# Side-chain swaps in a minibinder against a bacterial zinc transporter

The target is a bacterial zinc transporter, or possibly one domain of it.

Target sequence: MNHHHHHEDTHIEDHDSLSEKEKLGKLFQYWIKHNEDHVKTYLEWSKKADIEGLKDVISILEEASELTMSINKLFKEAKKRLL

Starting binder sequence: SNVSPAERRRIVGEALTILREMRPRSREVSDEVFDRFERGLEGIAASGRPTQDNKDTVRETRVKLASDDSLAEPRPRLRALVRAAL

Backbone model:
């Protein structure tokens, strides 16, 4: 392969062409995955709260989980609008 | 919840009706989530005492419905029924 047409152009384009739009898309994807992990953790601890008979804590953790999933809805919407 | 098995079956029946009406309206929630939720509810209704696995499945799938605004209207009633059945 000719080193100047692909390597230099790709190298230069990669260094200069990554836009804030592309960075933001990657952040939305990252935040969605992390929020899904948070919800998993909240629900694991709601099970422990159930074992301890802490009914109000169960409800709070379930509500936090629902709110976190609603945040992910907004991030998915934002990611769609980047296209 | 300390509801009788017969009352639990009735509550689950209503929850299943709501869930089945929500499914065709969904834009963001996968068929897999609905399938798991339905199976979890059916498991709760079928036994005299719900298993921990069925409870965990129902709790997990119900909260995922919050990712879809097209499902917002029926969610409070569904939440109340699920809490009463578990």
């Amino acid at each position: 392969m000719n080193h100047h047409h692909h390597h230099e152009d790709t190298h230069i384009e990669d260094h200069d062409s990554l836009s804030e739009k592309e960075k933001l898309g990657k952040l939305f994807q990252y935040w969605i995955k992390h929020n899904e992990d948070h919800v998993k953790t909240y629900l694991e601890w709601s099970k422990k709260a159930d074992i301890e008979g802490l009914k109000d804590v169960i409800s709070i953790l379930e509500e936090a989980s629902e709110l976190t999933m609603s945040i992910n809805k907004l991030f998915k919407e934002a990611k769609k609008r980047l296209l | 919840s300390n509801v009788s098995p017969a009352e639990r079956r009735r509550i689950v029946g209503e929850a299943l009706t709501i869930l089945r009406e929500m499914r065709p309206r969904s834009r963001e929630v996968s068929d897999e989530v609905f399938d798991r939720f339905e199976r979890g509810l059916e498991g709760i209704a079928a036994s005299g005492r719900p298993t921990q696995d069925n409870k965990d499945t129902v709790r997990e799938t119900r909260v995922k419905l919050a990712s879809d605004d097209s499902l917002a209207e029926p969610r409070p009633r569904l939440r109340a029924l699920v809490r009463a059945a578990l």

All structures and binding effects described here are computed, and none is measured.

## 1. A66M and R75Q

By the model's reckoning, the A66M/R75Q mutant binds far more weakly than its parent, the best design so far. In the parent, binder A66 on helix 3 rests against target E66 and hydrogen-bonds through its backbone to target S70, while binder R75 on helix 4 forms a salt bridge with the same glutamate. The mutant has no reliable binding pose. Methionine's bulk, the lost charge or both could be responsible.

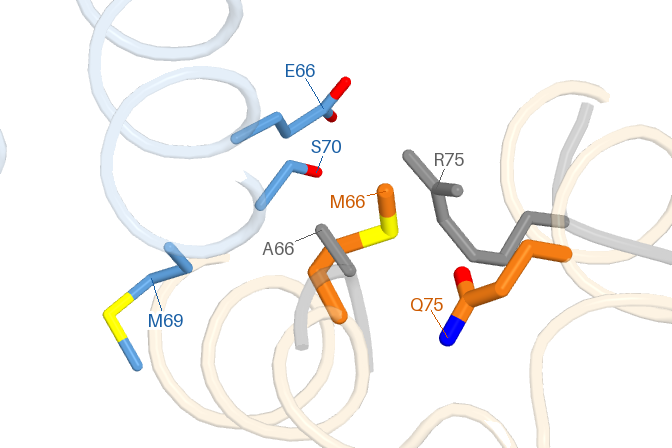
A66M and R75Q near target E66, M69 and S70, with old side chains gray, new ones orange and target residues blue. Here and below, any dashes link polar atoms that lie close in one sampled model; a bond that most other predictions lack is treated as absent in the text.

## 2. A66Y

As a variant of the same parent, A66Y is predicted to be a much weaker binder. The model cannot settle on a complex even though binder R75 is retained. Alanine's backbone lies close enough to hydrogen-bond with target S70, which probably leaves too little room for a tyrosine ring.

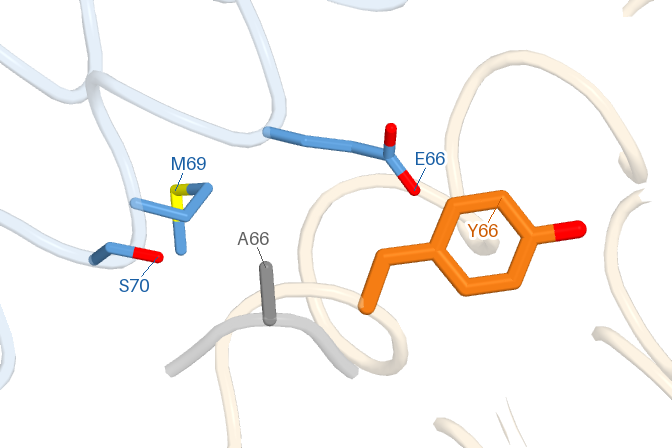
A66Y laid onto the parent's pose, with target E66, M69 and S70.

## 3. Q52M and S67G

Versus the parent, the Q52M/S67G mutant is probably the stronger binder. On helix 3, binder Q52 only grazes target K47, whereas methionine lies against target K47 and D50, plausibly covering their nonpolar carbons. Binder S67 rests on target M69, and glycine merely brushes target M69 and K73. Binder R59 also gains contact with target I58. The added packing suggests a role for methionine, but neither swap is tested alone. Both are carried forward in the new parent.

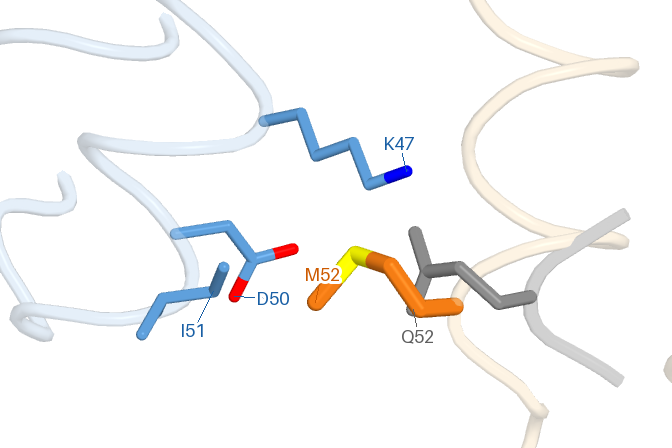
Q52M with target K47, D50 and I51.

## 4. K55G and A66N

The K55G/A66N mutant's predicted affinity for the target falls steeply. In the parent, binder K55 on helix 3 pairs with target D50, and binder A66 sits against target E66. No dependable pose emerges for the mutant. Glycine removes the salt bridge and may loosen the helix, while asparagine enlarges a position that seems cramped, so either could account for the loss.

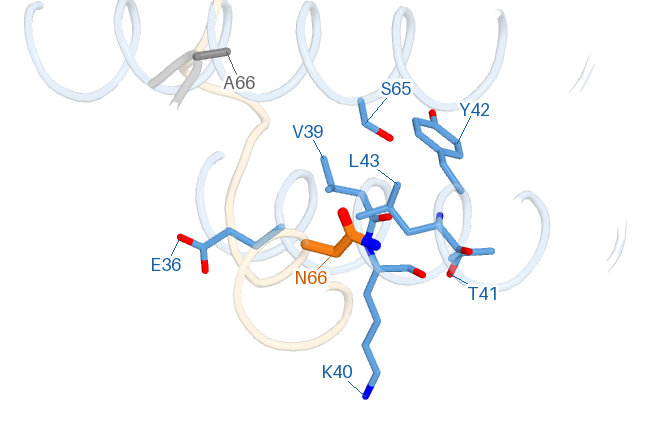
A66N laid onto the parent's pose, with target residues including V39, K40, L43 and S65.

## 5. V63I

Modelling indicates that V63I hurts binding. Binder V63, on helix 3, touches target S65 and E66, and isoleucine keeps these contacts while also reaching target L43 and E62. Elsewhere, however, binder R59 leaves target I58, and binder R83 on helix 4 loses its hydrogen bond to target S59. The extra carbon may nudge the binder out of its fit, at a cost greater than the local gain. Valine stays.

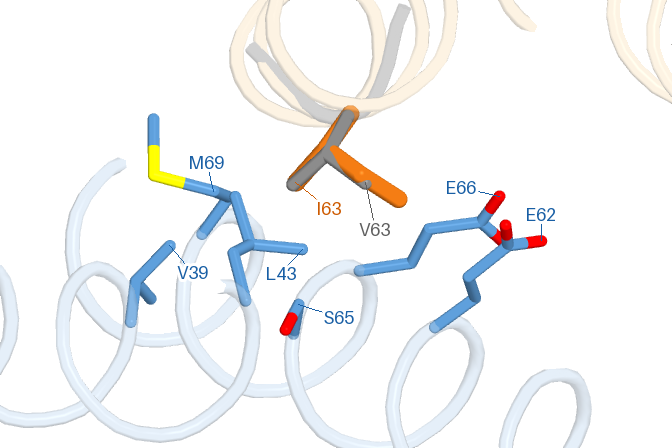
V63I among target V39, L43, E62, S65, E66 and M69.

## 6. M52E and D69T

The computed change in binding for M52E with D69T is a large decrease. The parent's M52 lies against target K47 and D50, and its D69, on helix 4, forms a salt bridge with target K73. The model finds no convincing placement for the mutant. Glutamate could be repelled by target D50, and threonine cannot supply the charge that pairs with target K73, but their effects cannot be separated.

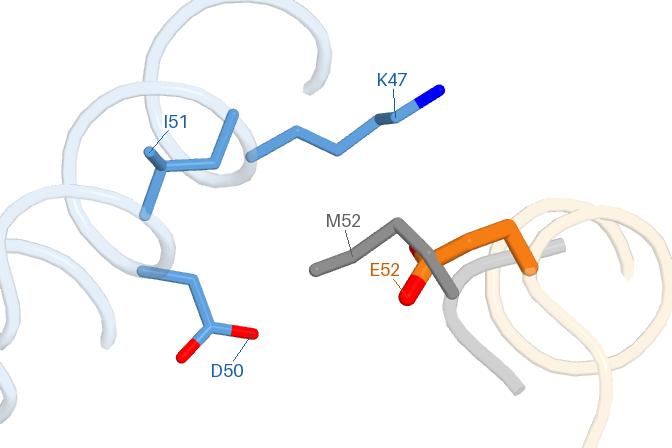
M52E with target K47, D50 and I51.

## 7. R62K and G67H

By the model's estimate, the R62K/G67H mutant is a far weaker binder than the parent. Binder R62, on helix 3, forms salt bridges with target E62 and E66, while binder G67 skims target M69 and K73. The mutant's pose is uncertain. Lysine keeps the charge but lacks the broad guanidinium group that suits arginine to spanning neighbouring carboxylates. Histidine may also crowd the space left by glycine.

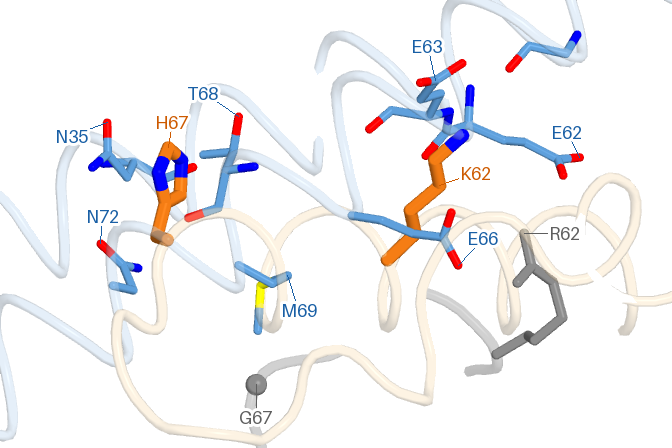
R62K and G67H laid onto the parent's pose, with target residues including E62, E63, E66 and M69.

## 8. D56L and R59M

Set beside the parent, D56L/R59M is expected to bind the target much more weakly. On helix 3, binder D56 pairs with target K47, and binder R59 links target D50 and E62 by salt bridges while lying against target I58. No credible complex is found with the nonpolar replacements. Methionine could imitate arginine's stem but not its charged tip, a plausible cause of the loss, although leucine removes a charge too.

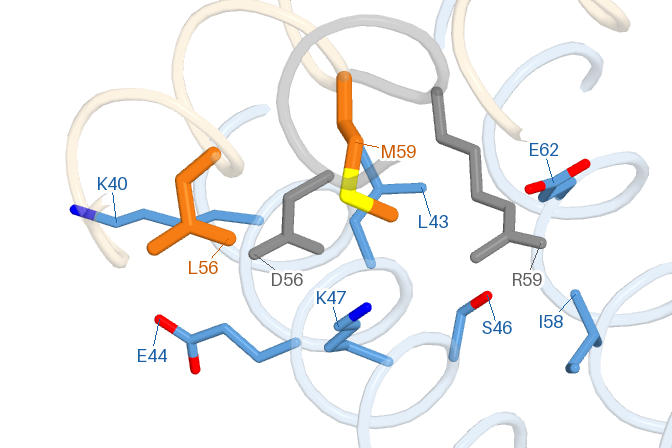
R59M and D56L with target residues including L43, K47, I58 and E62.

## 9. R59K and V63L

Versus the parent, the R59K/V63L mutant is probably much the weaker binder. Both swaps are conservative, yet the model cannot place the mutant reliably. Lysine may fail to reproduce binder R59's reach between target D50 and E62, and leucine, which branches farther from the backbone, may not fit where binder V63 meets target S65 and E66. Either way, preserving charge and hydrophobicity appears insufficient here.

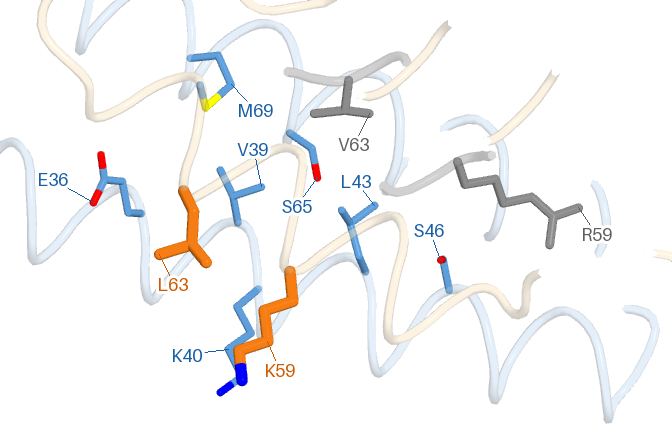
V63L and R59K laid onto the parent's pose, with target residues including V39, L43, S65 and M69.

## 10. K55Y

The K55Y mutant's modelled affinity for the target drops sharply. Binder K55 forms a salt bridge with target D50, whereas tyrosine finds no lasting partner. Binder M52 also loses target D50, binder R59 loses target I58, and binder R83 loses target S59. New contacts, from binder E28 to target K80 and binder V63 to target L43, do not compensate. The lysine therefore seems to anchor this end of helix 3, consistent with the result for the mutant containing K55G.

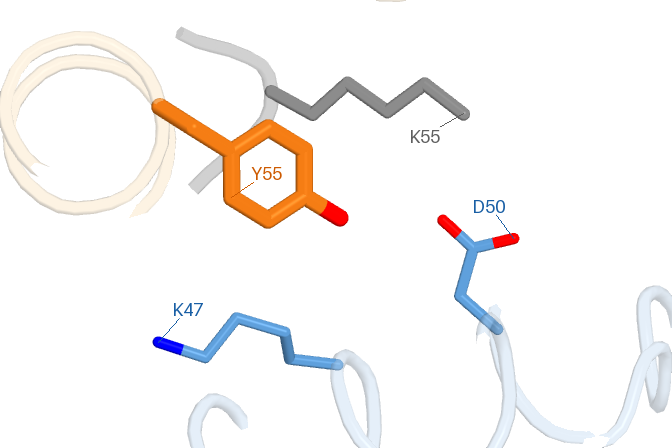
K55Y with target K47 and D50.

## 11. D69I

When binding is computed for D69I, the swap proves very damaging. Binder D69 rests against target K73 and pairs with its charge, and with isoleucine there is no trustworthy pose. Isoleucine has no polar group to offer in exchange. Like the threonine tried earlier, it also branches next to the backbone, which may be awkward at this position.

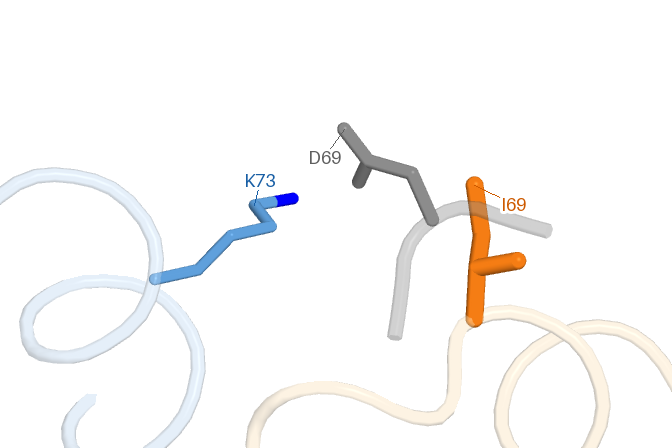
D69I laid onto the parent's pose, with target K73.

## 12. V63A

The predicted effect of V63A on binding is a large decrease. Trimming the binder's valine removes methyl groups from its contact with target S65 and E66, and no well-defined complex remains. Since isoleucine also fares worse than valine, though less severely, the site appears to select for size, with alanine underfilling it and larger residues straining the fit.

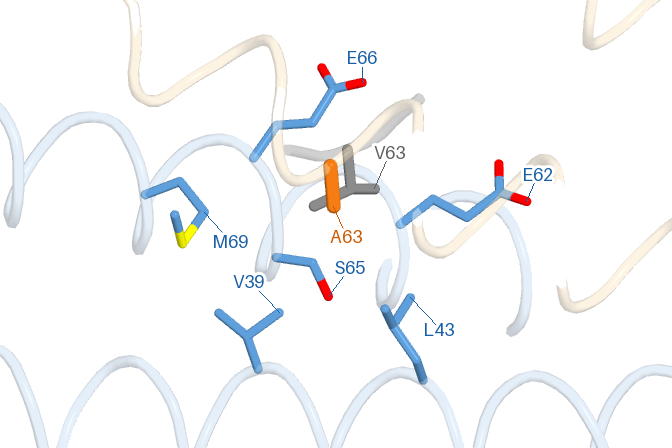
V63A among target V39, L43, E62, S65, E66 and M69.

## 13. E60I and R79Y

By the model's reckoning, the E60I/R79Y mutant binds far less well than the parent. Binder E60, on helix 3, leans on target L43, and binder R79, on helix 4, forms a salt bridge with target E66. The mutant's position on the target is unresolved. Isoleucine would seem a reasonable neighbour for leucine, which casts suspicion on the lost arginine, but neither swap is isolated.

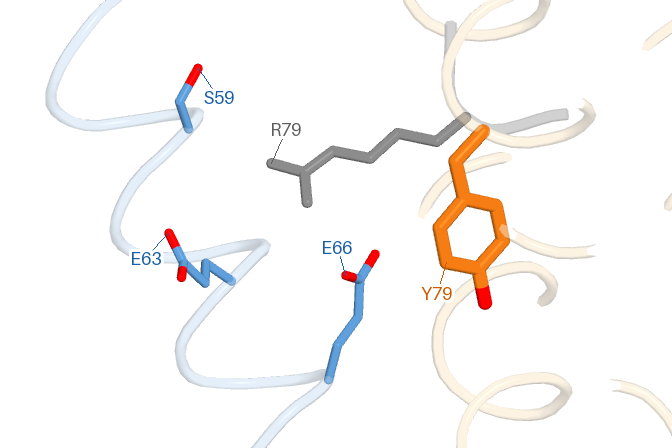
R79Y with target S59, E63 and E66.

## 14. D56Y and K64R

As a variant of the parent, D56Y/K64R is predicted to be a stronger binder. Binder D56 gives up its salt bridge with target K47, and the tyrosine spreads across target L43, E44 and K47, where a flat ring can cover nonpolar carbons. Farther along helix 3, binder K64 hardly reaches target M69, whereas arginine forms a salt bridge with target E36. Binder E28 also pairs with target K80, while binder R83 loses target S59. Either swap could supply the gain, and both pass into the new parent.

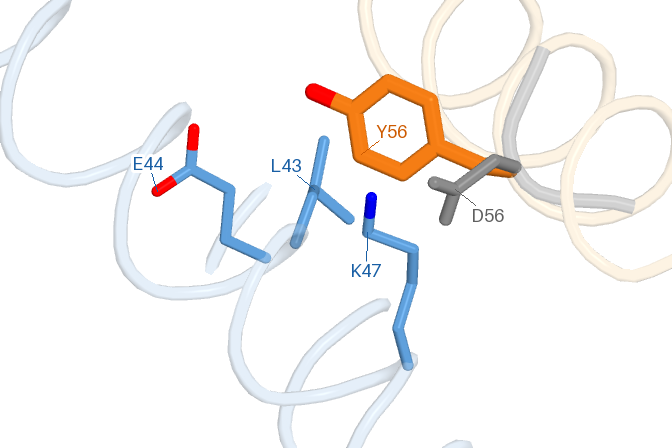
D56Y with target L43, E44 and K47.

## 15. D69Y

Versus this parent, the D69Y mutant is probably about as good a binder. Tyrosine forfeits the aspartate's salt bridge with target K73, but lies against target K73 and S70 and hydrogen-bonds to the S70 backbone. Binder E28 switches from target K80 to K73, and binder R83 regains target S59. These contacts may repay the lost charge in a way isoleucine cannot, although isoleucine is tested in an earlier parent. The swap is not retained.

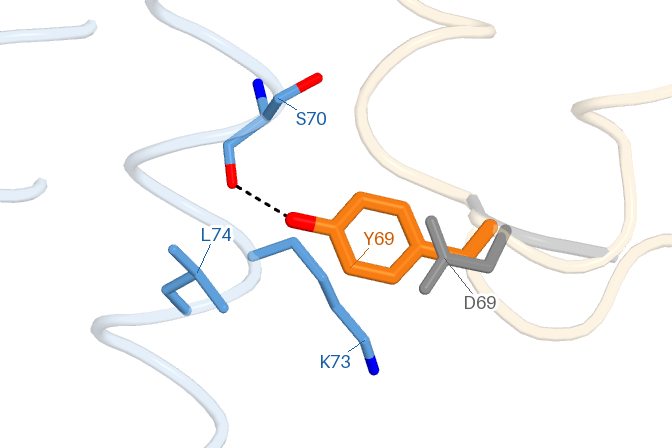
D69Y with target S70, K73 and L74.

## 16. E60R

The E60R mutant's computed affinity for the target increases. Binder E60 touches target L43, and arginine keeps that contact while extending along target K40. Its longer stem may provide more packing surface. The contacts explain the gain only partly, since arginine forms no salt bridge, lies beside a like charge, and is accompanied by the loss of binder R64's pairing with target E36. The swap is kept.

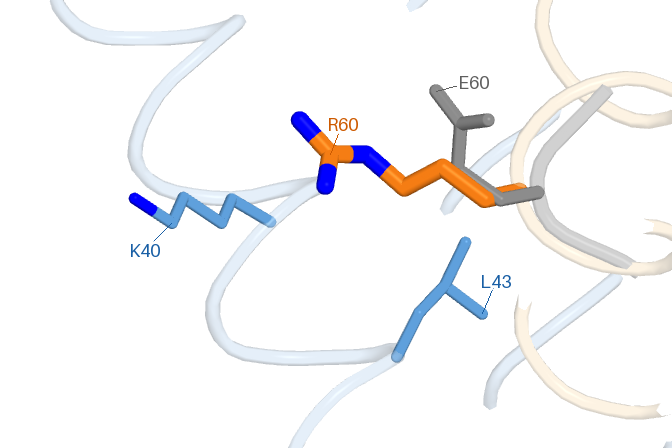
E60R with target K40 and L43.

## The resulting design and what the target favors

The best design overall carries Q52M, D56Y, E60R, K64R and S67G. It is predicted to bind far better than the starting design, with a confidently modelled interface.

Final binder sequence: SNVSPAERRRIVGEALTILREMRPRSREVSDEVFDRFERGLEGIAASGRPTMDNKYTVRRTRVRLAGDDSLAEPRPRLRALVRAAL

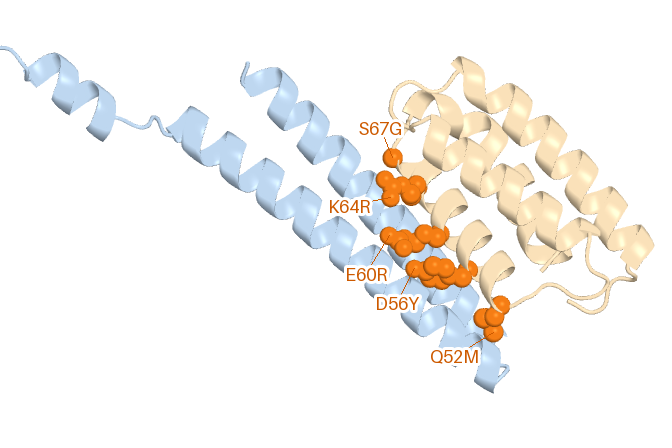
The final complex, with the target pale blue, the binder pale orange and side chains that differ from the start as orange spheres.

The predictions favor a binder that presents positive charge from helices 3 and 4 to the target's acidic residues. Binder K55 meets target D50, binder R59 spans target D50 and E62, binder R62 spans target E62 and E66, and binder R75 and R79 converge on target E66. Every mutant that alters one of these is predicted to bind far worse, even with lysine in place of arginine, although only K55 is tested alone.

Around target K40, L43, E44 and K47, the predictions favor long or aromatic side chains that add packing, namely binder M52, Y56 and R60. Only R60 has its benefit isolated. Binder R64 ends up against target M69, and the separate value of R64 and G67 is unknown.

The close-fitting positions appear to need small residues, with valine at binder position 63 and alanine at 66. Binder position 69 accepts aspartate or tyrosine, each able to make a polar contact near target S70 and K73. The predictions argue against isoleucine there, against resizing binder V63, against bulk at binder position 66, and against removing the positive charges that face target D50, E62 and E66.